Editing an antibody against a DUF1257 domain-containing protein

The target, a DUF1257 domain-containing protein from Oscillatoriaceae: MSHFSTLRTKITDAEILKTSLRDLGISVKSDADVRGYNGQRVRSDLVAVLEGEYDLGWSRNSDGTYDLIADLWGVAKKHNQTELINAINQKYAVNKTLNEVRRPGLQNANVKLVVQ

The starting antibody Fv, with each chain numbered sequentially: VH: DVQLQESGPSLVKPSQTLSLTCSVTGDSIEYNFNSWIRKFPGNRLEYMGYVDFIGETNYNPSLKSRISITRDTSKNQYYLDLNSVTTEDTATYYCANNLPYYWGQGTLVTVSA VL: DIVLTQSPATLSVTPGNSVSLSCRASQSVGSYLHWYQQKSHESPRLLIKAASELMSGIPSRFSGSGSGTDFTLSINSVETEDFGMYFCQQNLDPPVTFGGGTKLEIK

Co-folded model of the target and the binder:
């Protein structure tokens, strides 16, 4: 019986995901265990630490997208998992758009450093 | 504002299959646990089961192989089939989501010859 | 199956008075116990999740307490719109089960 599910997401930027989780007031850990049923744990690249005994996790695929990894029945026992996942995805999309507008300088900062 | 609405027959004959549809608006069913719950005469509630966001199902053992819950995310609908009904299946049937947080209006289904 | 036993089955009360409704589980459900209200001709409404978390839009006169096997829904100063059926529900282990309900009615 599998207690952990894996869902594909369109998330590609872990730093933006971290920012998005923090904006929602959610504790974040990197390279940590996702808590599941009966003390089961699965390692992931990023963990949203939720109130209760269950977490959400994300791990990067070879194509650069992140999978959501969680015991979602467990999460759903105490959280509205649909509302939570939608809020995270919405905040991610807003932050990604803002980052693209506001961060011309990561590419430009490399150029500026070269031009010094 | 999430809304769930049941549709289907109000009268079914014994030995037939009861088939109901839940139509959902205001939210996608993509990430939901999509469930059916029924209320018998006398106010007893029974959780019948769910289909989850990856298409896996969990059914109340009391219903065993009689029950099937399926979904169509492109229509934002999910379905109940209950086979081989008897008069003891007469109840108000609700679709509901997750915990549940939202319930449909309920539809009374009478099983009678 | 986890059996939830609600008591009393019927509770008659004069508006303005306070009441407590009991839900007892046949085995521990931790905090995974939820309370619903169902008024006549309406669908159930989630009042309290996870034993004590009051849902948005529910009046503060409602509160929940307990853990493990013994849970209480309290209504401080009952109002006329509070009459109806109250159900507890556990979702710790499948199958999800409901209590038999308490009918809150006017005295």
């Amino acid at each position: 019986m599998s207690h952990f599910s894996t869902l594909r997401t369109k998330i590609t930027d872990a730093e933006i995901l971290k920012t998005s989780l923090r904006d929602l007031g959610i504790s974040v850990k990197s390279d940590a265990d996702v808590r599941g049923y009966n003390g089961q744990r699965v390692r992931s690249d990023l963990v949203a630490v939720l109130e209760g005994e269950y977490d959400l996790g994300w791990s990067r695929n070879s194509d650069g997208t992140y999978d959501l990894i969680a015991d979602l029945w467990g999460v759903a026992k105490k959280h509205n998992q649909t509302e939570l996942i939608n809020a995270i995805n919405q905040k991610y999309a807003v932050n990604k758009t803002l980052n693209e507008v506001r961060r011309p300088g990561l590419q430009n900062a490399n150029v500026k450093l070269v031009v010094q | 504002d999430v809304q769930l609405q049941e549709s289907g027959p109000s009268l079914v004959k014994p030995s037939q299959t009861l088939s109901l549809t839940c139509s959902v608006t205001g939210d996608s069913i993509e990430y939901n646990f999509n469930s059916w719950i029924r209320k018998f005469p006398g106010n007893r509630l029974e959780y019948m089961g769910y289909v989850d966001f990856i298409g896996e199902t969990n059914y109340n053992p009391s219903l065993k192989s009689r029950i099937s819950i399926t979904r169509d995310t492109s229509k934002n609908q999910y379905y109940l089939d209950l086979n081989s009904v008897t008069t003891e299946d007469t109840a108000t049937y609700y679709c509901a989501n997750n915990l549940p947080y939202y319930w449909g209006q309920g539809t009374l289904v009478t099983v009678s010859a | 199956d986890i059996v939830l036993t609600q008591s009393p089955a019927t509770l008659s009360v004069t508006p303005g008075n306070s009441v407590s409704l009991s839900c007892r589980a046949s085995q521990s459900v931790g905090s995974y116990l939820h309370w619903y209200q169902q008024k006549s001709h309406e669908s159930p409404r989630l009042l309290i999740k996870a034993a004590s978390e009051l849902m948005s839009g529910i009046p503060s006169r409602f509160s929940g307490s307990g853990s493990g096997t013994d849970f209480t829904l309290s209504i401080n100063s009952v109002e006329t719109e509070d009459f109806g059926m109250y159900f507890c529900q556990q979702n710790l282990d499948p199958p999800v089960t409901f209590g038999g309900g308490t009918k809150l009615e006017i005295k």

Every structure and outcome here is a computed prediction, not a laboratory measurement.

What happens with heavy N98S in CDR-H3 and light Y32H in CDR-L1?

Result: The pair is predicted to diminish binding. Neither this design nor the starting antibody can be placed reliably on the target, so the comparison is uncertain and no contacts explain it. The starting antibody remains the working design.

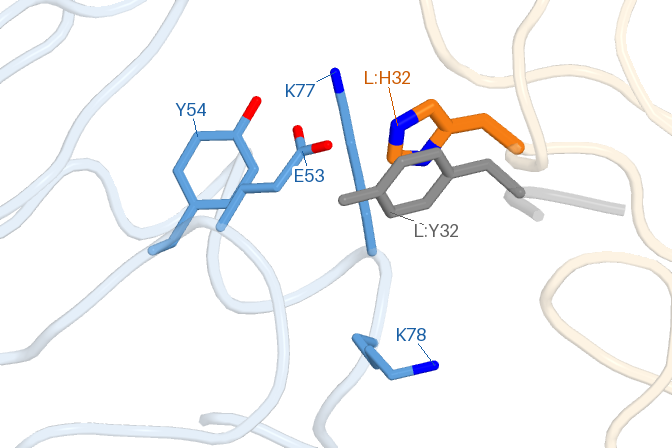
Light Y32H is shown with target E53, Y54, K77 and K78, with the old side chain gray, the new one orange and the target's residues blue. In every panel, a dashed line is a polar contact in that particular model; the text counts only contacts that most of the models share.

What about heavy F53V in CDR-H2 together with light Y32D?

Result: These edits are predicted to boost binding. A credible pose emerges where there was none. Heavy V53 nestles against target L7 and L72, while light D32 forms a salt bridge with K77 on a target helix. A compact hydrophobic group suits the leucines and a negative charge suits the lysine, so either could be responsible. Both enter the working design.

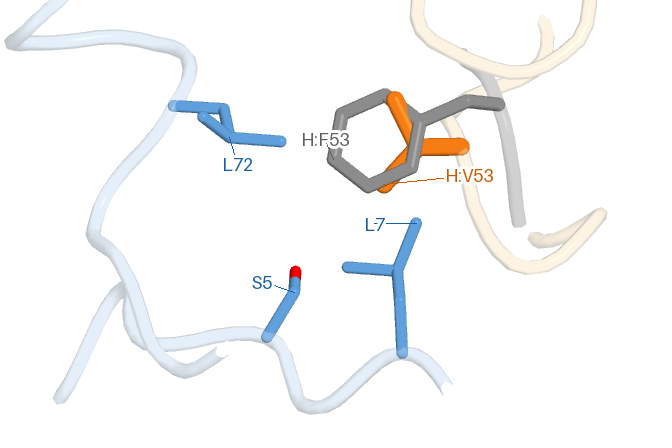
Heavy F53V is shown with target S5, L7 and L72.

How does the working design respond to heavy I54N in CDR-H2 and heavy P100L in CDR-H3?

Result: A boost in binding is predicted. Heavy I54 rested against target L7, whereas N54 hydrogen-bonds to the backbone of target T6 in the same strand. Heavy position 100 makes no lasting contact as either residue, but its neighbor L99 now meets target W73, A76 and K77, perhaps because removing proline lets the loop resettle. The gain comes despite lost hydrogen bonds from heavy D27 to target N86 and from heavy Y31 and N32 to target T82. Both edits are kept.

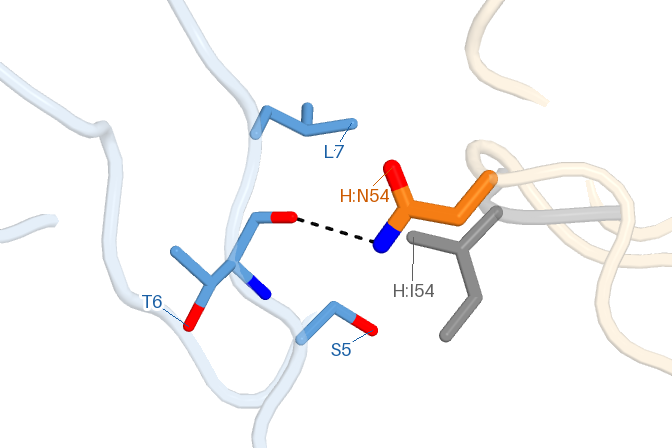
Heavy I54N is shown with target S5, T6 and L7.

What follows from light S31N in CDR-L1 and light P94L in CDR-L3?

Result: Predicted binding diminishes sharply. Light S31 had no consistent contact and light P94 lay against target W73, but the edited antibody has no dependable pose. The contacts cannot say whether one edit or the combination is responsible. Neither is carried forward.

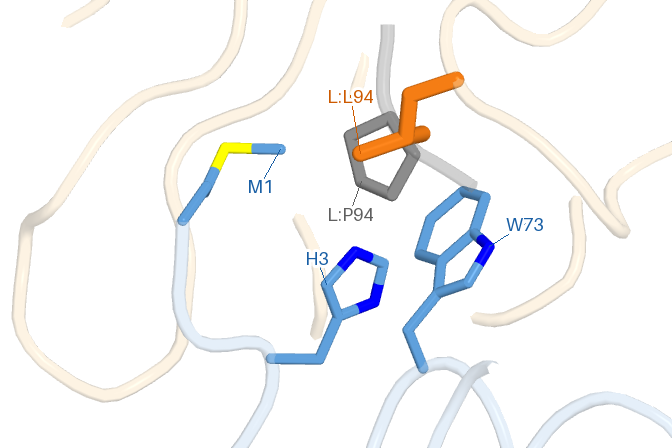
Light P94L is shown with target M1, H3 and W73.

What does light N91Y, in CDR-L3, do alone?

Result: It is predicted to boost binding. The backbone at light position 91 keeps its hydrogen bond to target W73, while the side chain's contact shifts from W73 to target K77. An aromatic ring can lie along the hydrocarbon stem of a lysine, which plausibly explains the gain. Elsewhere, heavy N98 acquires a hydrogen bond to target Q81, and heavy Y31 leaves target N86. Light Y91 joins the working design.

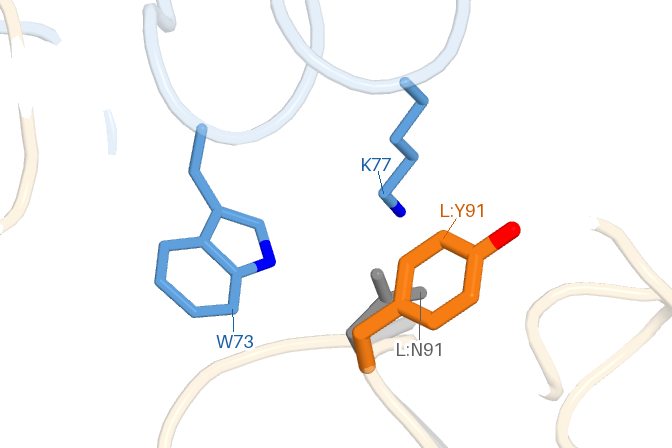
Light N91Y is shown with target W73 and K77.

How do heavy F33L in CDR-H1 and heavy V53N fare?

Result: Together they are predicted to diminish binding greatly. Heavy L33 still touches target L72 and W73, as F33 did, though without an aromatic face. Heavy N53 keeps valine's contact with target L7 but loses L72. A smaller side chain at one position and a polar one at the other probably cover this hydrophobic patch less well, even with a new hydrogen bond from heavy D52 to target S5. The working design stays as it is.

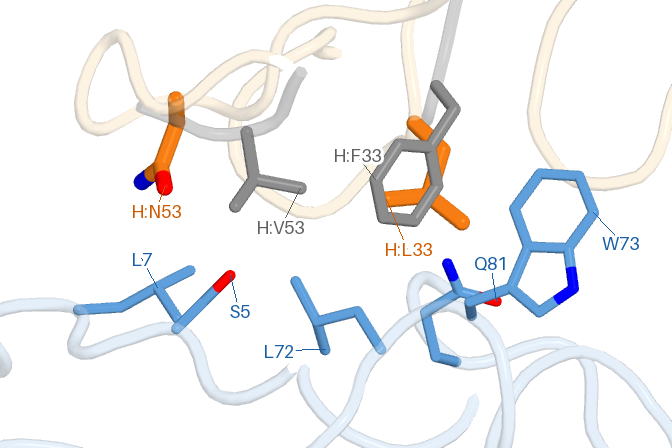
Heavy F33L and V53N are shown with target S5, L7, L72, W73 and Q81.

And heavy N32R with heavy F33W, side by side in CDR-H1?

Result: The prediction is diminished binding. Heavy R32 retains asparagine's hydrogen bond to target T82 and adds one to target N80, while heavy W33 meets target L72 and W73 just as phenylalanine did. These contacts do not explain the decline, although the extra bulk may be awkward to accommodate. Both edits are dropped.

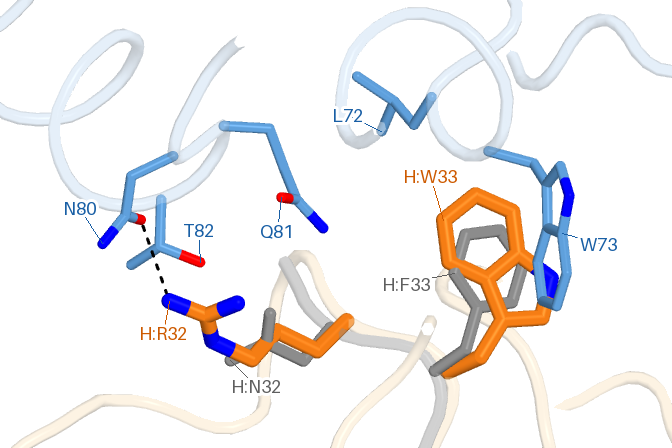
Heavy F33W and N32R are shown with target L72, W73, N80, Q81 and T82.

What if both CDR-L3 prolines change, through light P94L and P95M?

Result: This pair is predicted to boost binding. Light P94 reached only target W73, but L94 also reaches M1 and H3 in the target's N-terminal loop. Light M95 grazes W73, where proline had no stable contact. Heavy Y31 gains a hydrogen bond to target N89, although heavy N98 loses its bond to target Q81 and heavy D27 approaches the similarly charged target E83.

Light P94L also appeared in the design with light S31N, which lost its pose, so leucine's value seems to depend on context, possibly the residues at light 31, 91 or 95. Light L94 and M95 both pass into the working design.

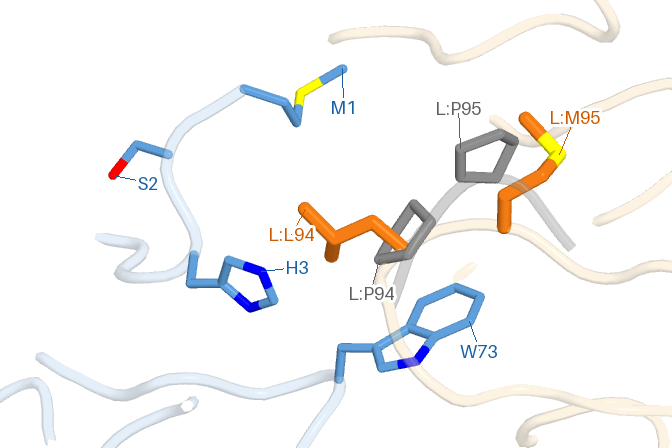
Light P94L and P95M are shown with target M1, S2, H3 and W73.

What comes of heavy N54Y combined with light Y91I?

Result: Binding is predicted to diminish steeply. In the working design, heavy N54 only brushes target S5, T6 and L7, while light Y91 lies against target K77 and bonds through its backbone to W73. After the edits, the pose is too uncertain to read. Crowding at the target strand and loss of the ring beside the lysine are both possible causes. Neither edit is retained.

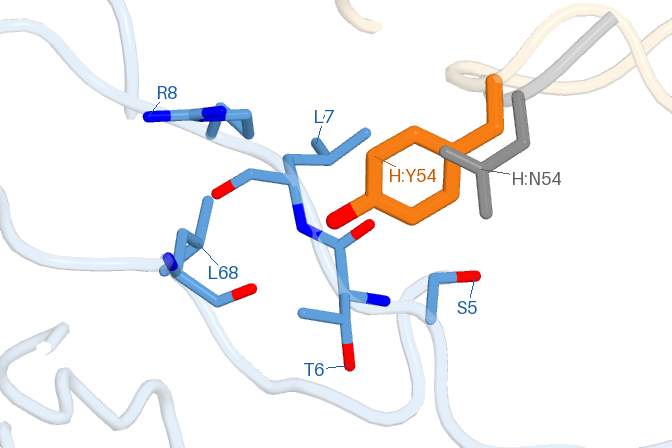
Heavy N54Y, laid onto the earlier design's pose, is shown with target S5, T6, L7, R8 and L68.

Where do heavy N54V and light M95P lead?

Result: They are predicted to diminish binding by a wide margin. Heavy V54 settles against target L7 in place of asparagine's light touch along the strand, and light P95 gives up methionine's faint contact with target W73. Light D93 gains a hydrogen bond to target Y37, but heavy D27 leaves target T82 and E83, and heavy Y31 loses its bond to target N89. These distant changes suggest that the antibody shifts, whether from a stiffer CDR-L3 or a less polar heavy 54. The working design is unchanged.

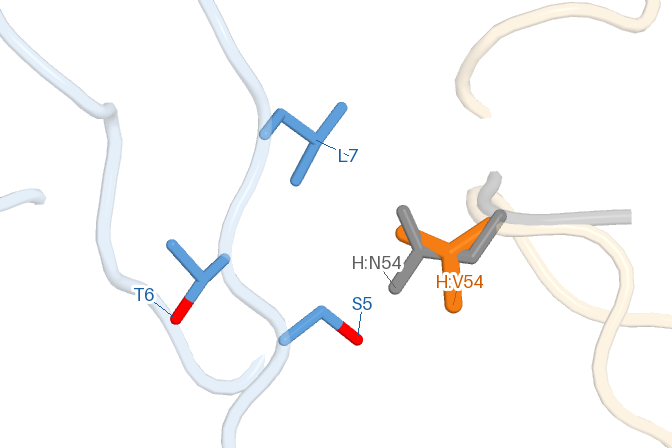
Heavy N54V is shown with target S5, T6 and L7.

What is the effect of heavy S28V and Y31S, both in CDR-H1?

Result: Modelled binding is much diminished. Heavy S28 skimmed target T82 and N86, and valine makes no regular contact. Heavy Y31 lay across target L7, T82 and I85 and hydrogen-bonded to N89, whereas serine keeps only the backbone bond to target Q81. Light L92 also leaves target Y37. New hydrogen bonds from heavy D27 to target T82 and from heavy N98 and Y102 to target N80 apparently do not compensate. Losing the broad tyrosine is the likelier cause, though it is not tested alone. Both edits are set aside.

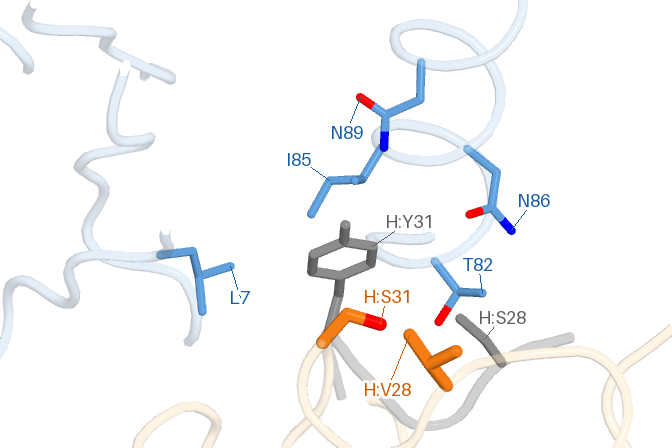
Heavy Y31S and S28V are shown with target L7, T82, I85, N86 and N89.

How about heavy N98H with light D93Q in CDR-L3?

Result: A large drop in binding is predicted. Heavy N98 rested on target N80, while histidine reaches target W73, A76 and Q81 and hydrogen-bonds to Q81 and the L72 backbone. Heavy N32 also gains a bond to Q81. However, light Q93 merely brushes W73, giving up aspartate's hydrogen bond to target H3 and its contact with target Y37. Heavy Y50 leaves target W73, heavy N58 leaves target M1, and light L92 loses its backbone bond to target K77. A richer set of contacts at one residue seems not to offset these losses, and the pair is discarded.

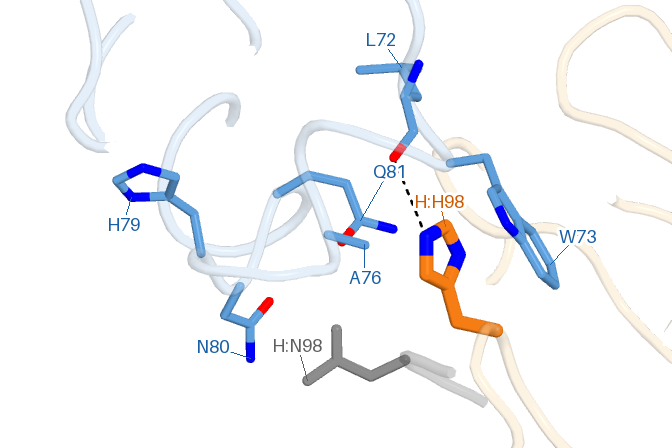
Heavy N98H is shown with target L72, W73, A76, H79, N80 and Q81.

What happens with heavy N58H in CDR-H2 and light L94P?

Result: These edits are predicted to diminish binding. Heavy H58 loses asparagine's contact with target M1, and light P94 keeps target W73 but reaches neither M1 nor H3. Both thus release the target's N-terminus, a plausible reason for the decline. Light Y91 gains contact with W73 and heavy N32 bonds to target Q81, but heavy Y50 leaves W73 and heavy Y31 loses its bond to target N89. The working design stands.

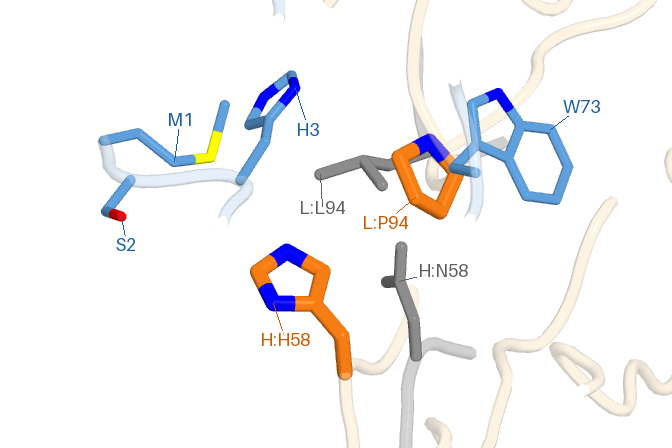
Light L94P and heavy N58H are shown with target M1, S2, H3 and W73.

What do heavy D27N in CDR-H1 and heavy L99A in CDR-H3 bring?

Result: They greatly diminish predicted binding. Heavy N27 stays against target T82 and removes the like-charge pairing with target E83, but loses the hydrogen bond to target N86. Heavy L99 spanned target W73, A76 and K77, while alanine reaches only A76. Heavy Y50 also parts from target W73, and heavy N58 and light L94 from target M1. A gap beside the tryptophan may outweigh any relief from repulsion, though the edits are not tested separately. Neither is kept.

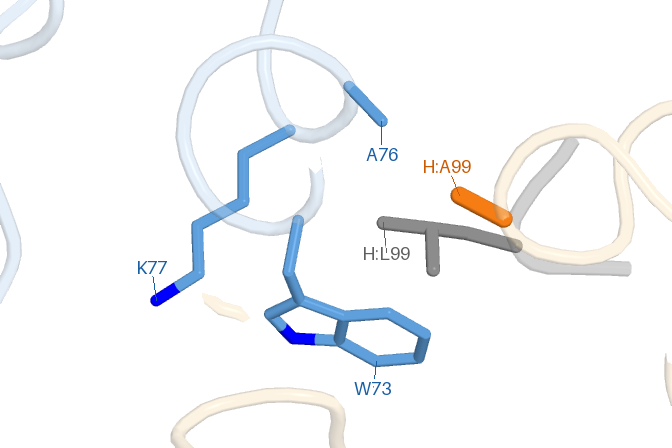
Heavy L99A is shown with target W73, A76 and K77.

What does light L94V do alone?

Result: The edit is predicted to diminish binding. Valine still touches target W73 but loses leucine's contacts with target M1 and H3. Heavy N58 also leaves M1, and heavy D27 moves away from target E83. Like proline, valine appears too short to bridge the target's helix and its N-terminus. Light L94 stays in the working design.

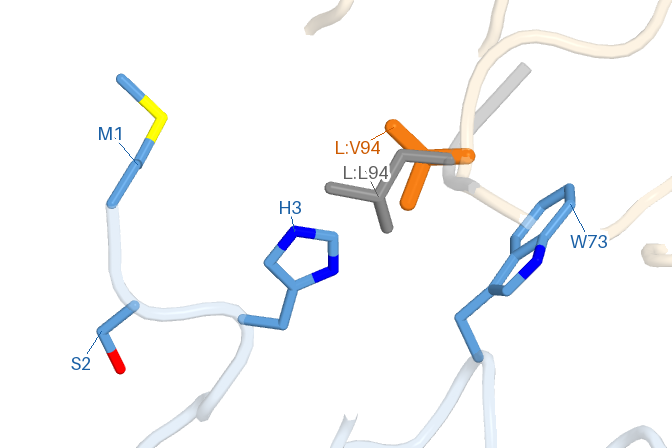
Light L94V is shown with target M1, S2, H3 and W73.

The best design overall carries heavy F53V, I54N and P100L and light Y32D, N91Y, P94L and P95M. It has a confidently modelled interface and is predicted to bind far more strongly than the starting antibody.

Its sequence: VH: DVQLQESGPSLVKPSQTLSLTCSVTGDSIEYNFNSWIRKFPGNRLEYMGYVDVNGETNYNPSLKSRISITRDTSKNQYYLDLNSVTTEDTATYYCANNLLYYWGQGTLVTVSA VL: DIVLTQSPATLSVTPGNSVSLSCRASQSVGSDLHWYQQKSHESPRLLIKAASELMSGIPSRFSGSGSGTDFTLSINSVETEDFGMYFCQQYLDLMVTFGGGTKLEIK

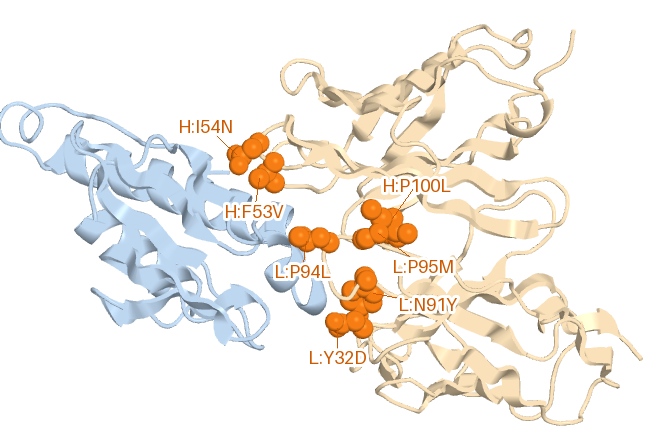
The whole final complex is shown with the target pale blue, the antibody pale orange and the side chains that differ from the start as orange spheres.

What does this target want from a binder?

The predictions favor hydrophobic cover around target W73, L72 and L7, supplied by heavy F33, Y50, V53 and L99 and light L94 and V96. Beside target K77 they favor an acid at light 32 and an aromatic ring at light 91. At light 94 they favor leucine's reach to target M1 and H3, at least when light Y91 and M95 are present. These choices at light 91 and 94 have the most direct support, since each is tested by a single edit.

Around that center, the favored design uses the large heavy Y31 to span target L7, T82, I85 and N89. Compact polar residues line the edges: heavy D27 and N32 by target N86 and T82, heavy N54 by the target strand, heavy N58 by target M1, heavy N98 by target N80, and light D93 by target H3 and Y37.

Mostly on the evidence of paired edits, the predictions argue against shrinking heavy Y31 or L99, making heavy 53 polar, making heavy 54 hydrophobic or bulky, enlarging heavy 32 and 33 together, or restoring proline at light 94 or 95. They also caution against prizing a new hydrogen bond when it comes at the cost of established contacts.